# Fitting a minibinder to a C-type lectin domain

A tyrosine, flanked by arginine and lysine, sits in a loop of the target, a C-type lectin domain-containing protein from Cyprinodontoidei. It offers an 87-residue minibinder an aromatic surface amid positive charges.

Target sequence: MAAGLVFTLVLGLSFGLWDGADAGCQLRAPTKLDCPAGWSWFERRCFVFVRYKKSWAAAEKYCLSLDSHLASYHSAEEYKFIRNLVHQATGKHTETWIGGYDSAQERTWFWSDGSKFMVTNWGPGEPNNGRGIEDCMDINIKGQDNVNDDDCAKKLPFICVIPV

Starting binder: GEEEEEMYEEMLEEYDEMLVEYEDAELDEEDYEEIYEAMREIVIFLKENHLTKHLKWFIKRVKAYFSDDPEALKKMEPKIKELEKLL

Structure prediction before any mutation:
């Protein structure tokens, strides 16, 4: 009796009989090799720290020119990665713009890349009532391990992300 | 290969450091020429080392730097077009 015929079904029945050479860029999962030079890979997204100091809007325009957005994060791990990216680039926890804003409606926060906003690590007393002038999100105010709202006209370095 | 990729990343770092020095300055024609020559050096390096995928990203990077300054972008536009002809 051939009871030893264990057909371990290959769960790798992929939809792609593909060589990756055709139009496959849109059909295969990105890897760290798909990040542009100088960008850092984290969980299928590419991030870059930009040392030029710009207002929040100018920073978003910079990122948009790179087919990217100011960075969003969607987990504590991704937030920690972003914070470490800044530390690696500058040697300290430098105050830095990321993609959160509420300028369209006070207290209604959005990510500039359009992804779902679910931030829970606001600093003590944040977001405060900046009255239209504190409508933008940064990290590392005074080196603190949290996010804050700040005056969008403030010039800070920033992080771009290629959206998923 | 990998050696040329690392050289490109070092050239980008030097380029960024140069641009930081211009951050708060009113740029004159000599400044625009200096920036153009730095950009041209990188474009030539990328072409000579067959790093074609980086050319498009570098041109985007050049345009991104000036994206919030229409006057600077207007002055740089002819120089950027010259770089694009090298593609």
């Amino acid at each position: 009796m051939a009871a030893g015929l264990v057909f371990t079904l290959v769960l790798g029945l992929s939809f792609g009989l593909w060589d990756g050479a055709d139009a496959g860029c849109q059909l295969r999962a990105p890897t760290k090799l798909d990040c542009p030079a100088g960008w850092s890979w984290f969980e299928r997204r590419c991030f870059v720290f930009v040392r030029y100091k710009k207002s929040w809007a100018a920073a978003e325009k910079y990122c948009l020119s790179l087919d990217s957005h100011l960075a969003s994060y969607h987990s504590a791990e991704e937030y920690k990665f972003i914070r470490n990216l800044v530390h690696q680039a500058t040697g300290k926890h430098t105050e830095t713009w990321i993609g959160g804003y509420d300028s369209a409606q006070e207290r209604t926060w959005f990510w500039s890349d359009g992804s779902k906003f679910m931030v829970t690590n606001w600093g003590p007393g944040e977001p405060n009532n900046g009255r239209g002038i504190e409508d933008c999100m940064d990290i590392n105010i005074k080196g603190q391990d949290n996010v804050n709202d700040d005056d969008c006209a403030k010039k800070l370095p920033f992080i771009c992300v290629i959206p998923v | 290969g990998e050696e040329e990729e690392e050289m490109y990343e070092e050239m980008l770092e030097e380029y960024d450091e140069m641009l930081v020095e211009y951050e708060d300055a009113e740029l004159d024609e000599e400044d625009y020429e200096e920036i153009y020559e730095a950009m041209r050096e990188i474009v030539i390096f990328l072409k000579e080392n067959h790093l074609t995928k980086h050319l498009k990203w570098f041109i985007k990077r050049v345009k991104a730097y000036f994206s919030d300054d229409p006057e600077a972008l207007k002055k740089m536009e002819p120089k950027i077009k010259e770089l694009e002809k090298l593609l």

That tyrosine is the target's Tyr52, and the binder approaches it with its first and third helices. All structures and outcomes here are computed, with designs compared by a score for the predicted interface, and none has been confirmed by experiment. Substitutions are always made in the binder, on the best design so far.

## The tyrosine loop and its neighboring helix

How does the starting design respond to Y65H with D68I?

Result: The new design is far inferior by the score. Binder Tyr65 originally rests against target Tyr52, while binder Asp68, in a loop, meets target Ala58 and forms a salt bridge with target Lys54. With a smaller ring and no acid, the binder has no reliable predicted placement. Either change could be responsible.

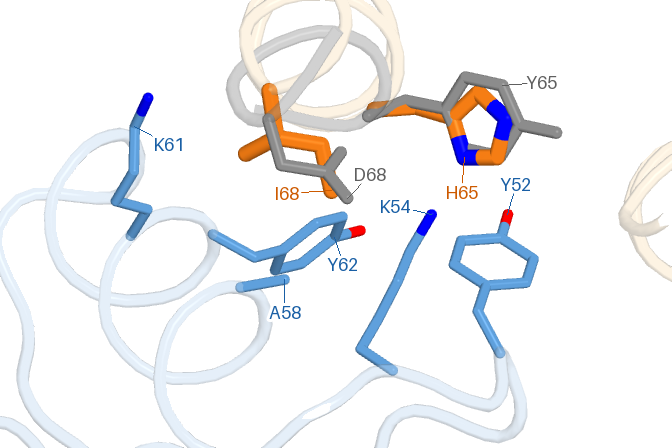
Y65H and D68I near target Tyr52, Lys54 and Ala58, with old side chains gray, new ones orange and target residues blue. In every panel, a dashed line is a polar contact in that particular model; the description keeps to bonds found in a majority of the models.

What follows from W57V and S67E in the third helix?

Result: By the score, this pair is inferior. Binder Trp57 covers target Pro36, Trp39 and Leu66, whereas the small valine keeps no lasting contact. Binder Ser67 has a backbone hydrogen bond with target Lys61, which glutamate only grazes. The binder also shifts, parting its Ala64 from target Leu66. Lost hydrophobic coverage is a plausible cost.

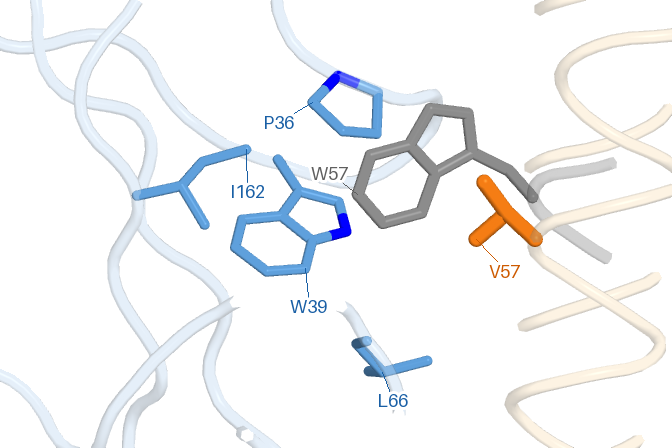
W57V beside target Pro36, Trp39, Leu66 and Ile162.

What happens when two acids change, through D16L and E23D?

Result: The design is far inferior by the score. In the starting binder, Asp16 lies against target Arg51 and hydrogen-bonds to target Tyr52, while Glu23 bonds to the backbone of target Lys53. Leucine's side chain cannot hydrogen-bond, and aspartate has less reach than glutamate, which may explain why no dependable complex emerges.

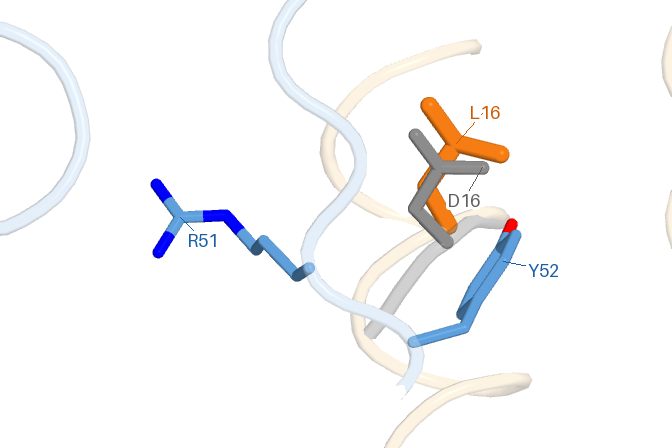
D16L beside target Arg51 and Tyr52.

How do the aromatic substitutions L19F and A64W fare?

Result: They prove inferior by a wide margin in the score. Binder Leu19 touches target Tyr52, and binder Ala64 nestles against target Tyr62 and Leu66. Larger rings may crowd these contacts, though the new placement is too uncertain to show it.

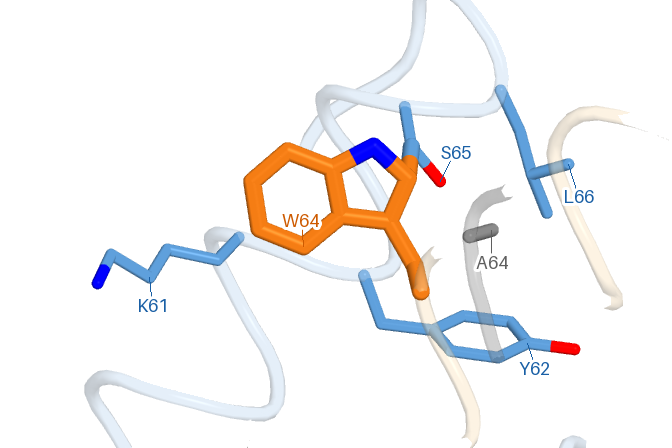
A64W among target Lys61, Tyr62, Ser65 and Leu66.

What is the effect of K60I with R61P?

Result: The score marks this design as far inferior. Isoleucine removes the charge that pairs binder Lys60 with target Asp67. Binder Arg61 only brushes target Tyr62 and Leu66, but proline lacks a backbone amide hydrogen and could disrupt the third helix. The prediction settles on no clear arrangement.

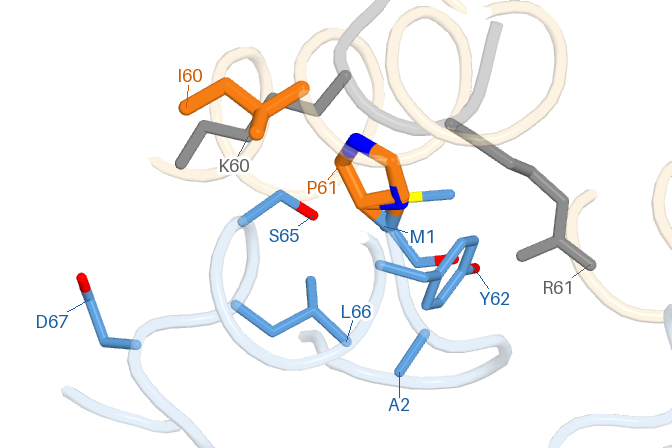
K60I and R61P near target Tyr62, Leu66 and Asp67.

What does Y65F do on its own?

Result: It is far superior by the score and becomes the best design so far. Binder Phe65 keeps the contact with target Tyr52, while the binder shifts and brings its Leu12 against target Ala37. Only a hydroxyl has gone, suggesting that this position suits a nonpolar ring, perhaps because burying a polar group is costly.

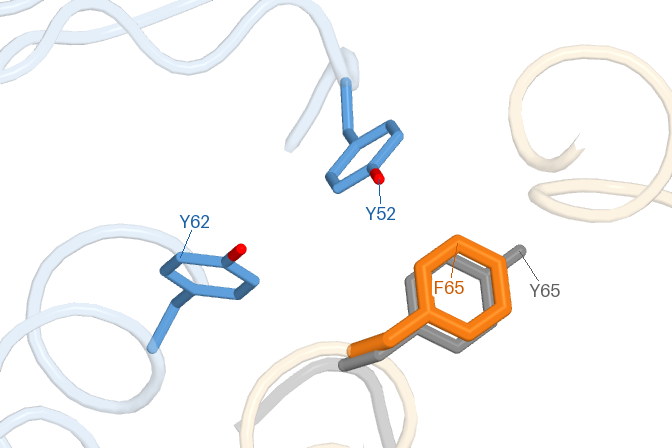
Y65F with target Tyr52 and Tyr62.

## From the Ala37 loop across the main face

With Phe65 carried forward, how do E23Q and H54G compare?

Result: The pair is inferior by the score. Binder Gln23 preserves glutamate's contacts with target Tyr52 and Lys53, while binder Gly54 gives up a faint touch on target Ala37. The binder's Glu9 and Lys53 gain hydrogen bonds to the target backbone at Gly38 and Asp34 respectively, but its Leu12 leaves Ala37. These mixed changes do not explain the outcome, though glycine may loosen the helix.

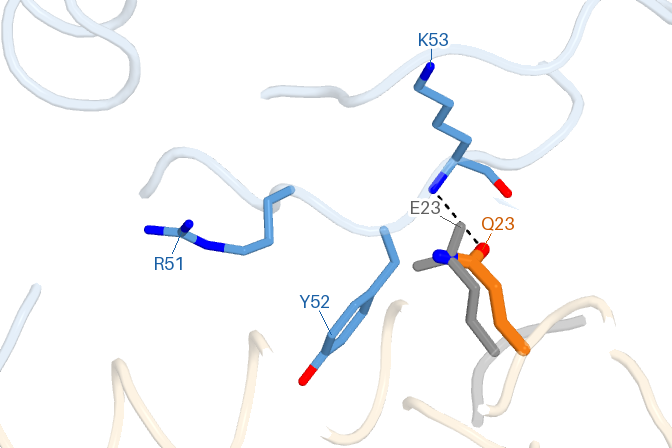
E23Q beside target Arg51, Tyr52 and Lys53.

What comes of combining A64I and S67F?

Result: This design is far inferior by the score. The binder's small Ala64 fits against target Tyr62 and Leu66, and its Ser67 skims target Lys61, Tyr62 and Ser65. The bulkier version cannot be placed with confidence, possibly because the helices have too little room between them.

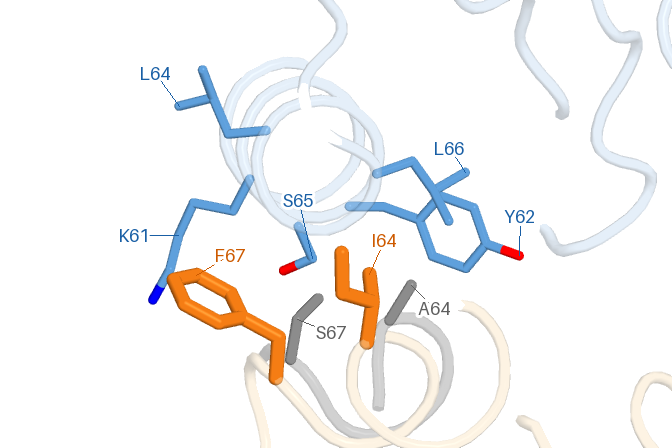
A64I and S67F laid onto the earlier design's pose, near target Lys61, Tyr62, Ser65 and Leu66.

How does the first helix respond to E9L and L19M?

Result: The design is superior by the score, and both substitutions are kept. Binder Leu9 settles against target Ala37, which glutamate only grazed, and binder Met19 maintains the contact with target Tyr52. Binder Glu5 also reaches Ala37, although the binder's Leu12, Asp16 and Trp57 lose their packing against target Ala37, Tyr52 and Trp39 respectively. Leucine's nonpolar surface or methionine's flexibility could account for the gain.

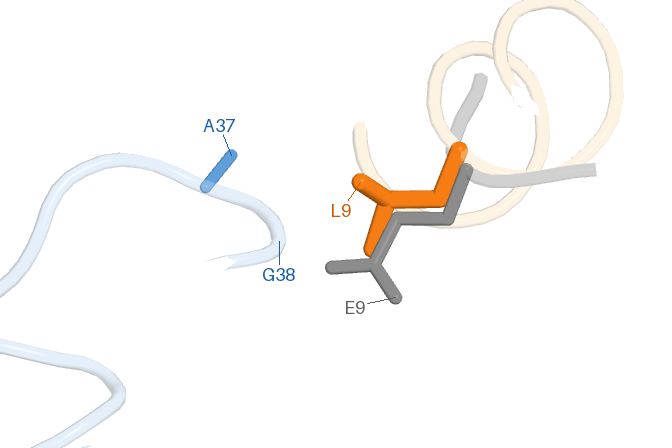
E9L next to target Ala37 and Gly38.

## Around Arg51, Tyr52 and Tyr62

What does the single substitution F65H bring?

Result: Histidine is far inferior by the score. Both rings lie against target Tyr52, so the contact alone does not explain the gap. Since phenylalanine also outperforms tyrosine here, a preference for the least polar ring is a reasonable inference.

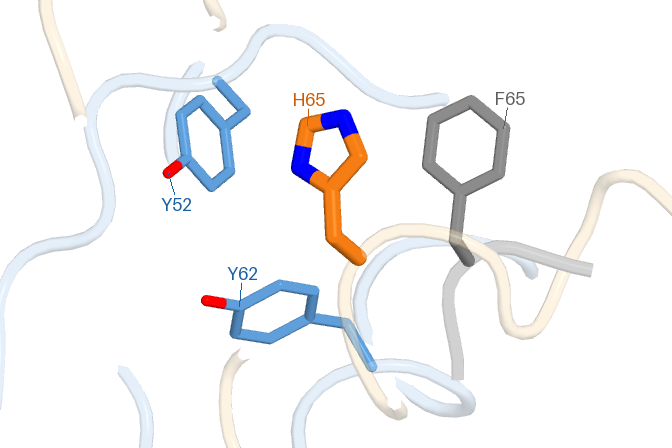
F65H with target Tyr52 and Tyr62.

Where does a design with E23T and A64Q stand?

Result: By the score it is far inferior to the best design so far. Threonine may be too short to reproduce binder Glu23's bond to the backbone of target Lys53. Glutamine puts a longer, polar group where binder Ala64 meets target Tyr62 and Leu66. No trustworthy pose is available to confirm either idea.

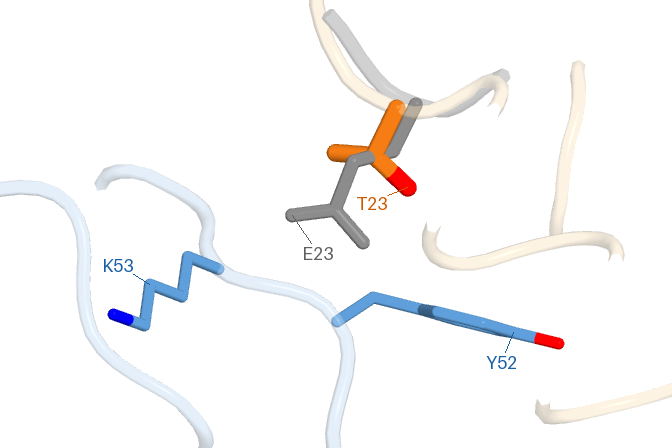
E23T laid onto the earlier design's pose, beside target Tyr52 and Lys53.

What about M19L together with V20R?

Result: The combination is far inferior by the score. Binder Leu19 still touches target Tyr52. Binder Arg20 keeps valine's contacts with target Arg51 and Tyr52, but brings positive charges close together. The binder's Trp57 regains target Trp39, while its Glu5 loses target Ala37 and its Ser67 loses a backbone bond with target Lys61. Repulsion is a likely contributor, though the substitutions are not tested separately.

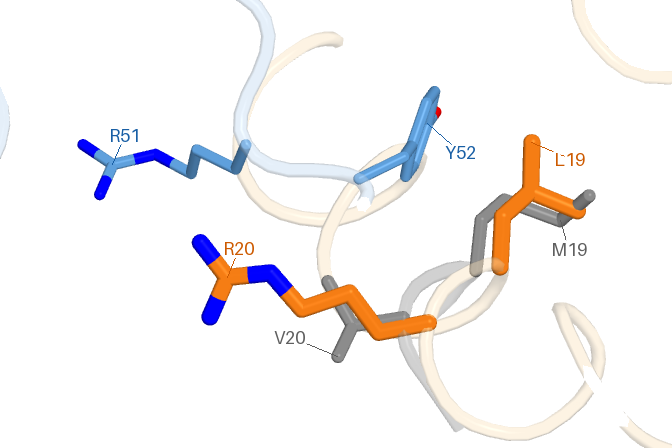
M19L and V20R facing target Arg51 and Tyr52.

How do D16A and A64I perform together?

Result: They give a design far inferior by the score, with no well-defined placement. Alanine cannot supply binder Asp16's hydrogen bond to target Tyr52 or its negative charge near target Arg51. Isoleucine adds branched bulk facing target Tyr62 and Leu66. Both changes may matter.

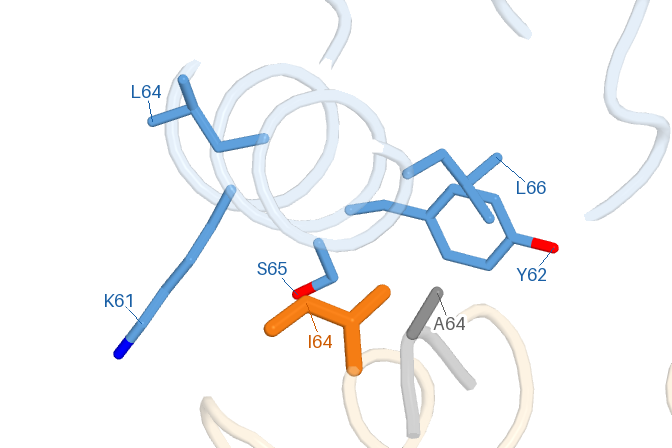
A64I laid onto the earlier design's pose, near target Tyr62 and Leu66.

## The edges of the interface

What changes with E17H and H54Y?

Result: The score places this design as far inferior. Binder position 17 only brushes target Arg51 with either side chain, while binder Tyr54 makes fuller contact with target Ala37 than histidine does. The binder's Trp57 regains target Trp39, but its Glu5 leaves Ala37 and its Ser67 loses the backbone bond with target Lys61. The larger ring may disturb its surroundings, but the contacts leave the size of the drop unexplained.

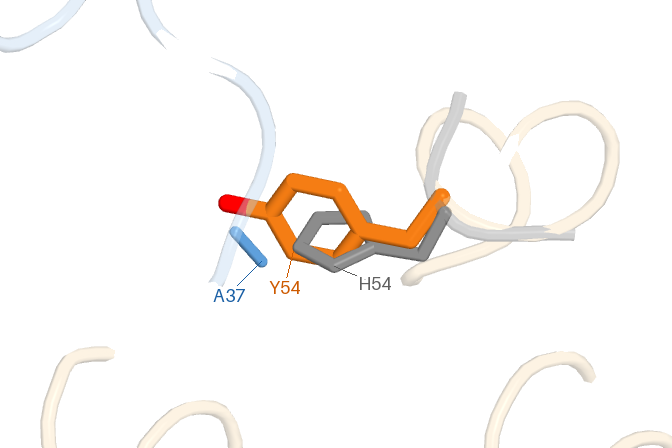
H54Y beside target Ala37.

How does the pair K53R and H54D fare?

Result: It is superior by the score, and both substitutions carry forward. Binder Lys53 has no stable partner, whereas arginine hydrogen-bonds to the backbone of target Leu33, Asp34 and Cys35. Binder Asp54, like histidine, hardly reaches target Ala37. Arginine's guanidinium group suits backbone carbonyls and may explain the gain, though aspartate could contribute too.

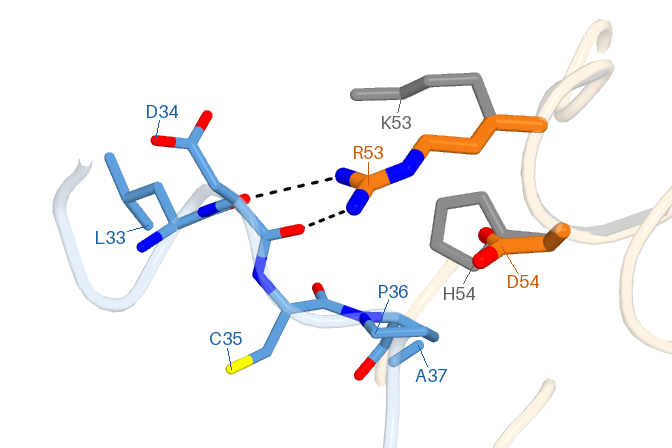
K53R and H54D along target Leu33 through Ala37.

What is the outcome of S67D with D68Q?

Result: This design is inferior by the score. Binder position 67 trades a hydrogen bond to the backbone of target Tyr62 for one to target Ser65. Binder Gln68 bonds to the backbone of target Ala58 but gives up the salt bridge with target Lys54. Although binder Tyr8 gains target Ala37, the binder also loses Glu13's salt bridge and Asp16's packing with target Arg51, and Asp24's packing with target Lys155. The new contacts apparently do not repay these losses.

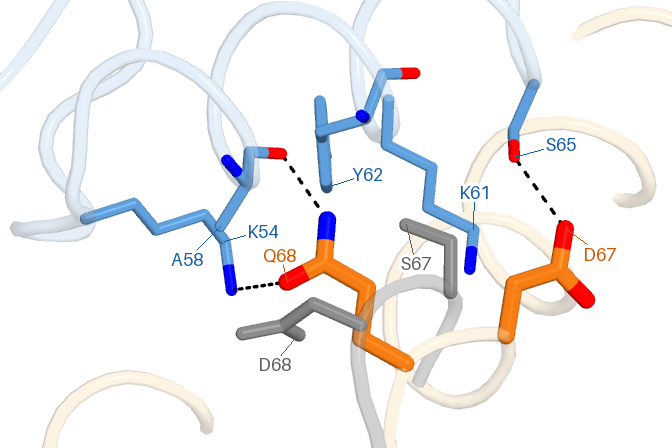
S67D and D68Q near target Lys54, Ala58, Tyr62 and Ser65.

## The whole interface

The best design overall carries E9L, L19M, K53R, H54D and Y65F. It is far superior to the start by the score, and its interface is predicted with confidence.

Final binder: GEEEEEMYLEMLEEYDEMMVEYEDAELDEEDYEEIYEAMREIVIFLKENHLTRDLKWFIKRVKAFFSDDPEALKKMEPKIKELEKLL

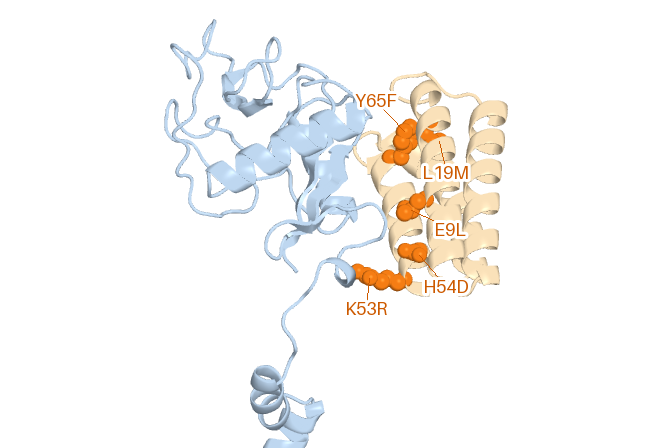
The final complex, with the target pale blue, the binder pale orange and side chains that differ from the start as orange spheres.

The predictions favor surrounding target Tyr52 with the binder's nonpolar Met19, Val20 and Phe65, supported by hydrogen bonds from its Asp16 and Glu23. Phenylalanine at 65 is the clearest preference, since the other lessons come from paired substitutions. Against the target's Leu66 and its neighbors, they favor a large hydrophobic side chain at binder position 57 and a small one at 64.

At the edges, the favored binder places Leu9 on target Ala37 and Arg53 along the nearby target backbone. Its Glu13, Asp24, Lys60 and Asp68 complement the charges of target Arg51, Lys155, Asp67 and Lys54 respectively. In the binder, the predictions argue against polar rings at 65, bulk at 64, positive charge at 20, proline or glycine in the third helix, and removing the charges at 16, 60 and 68.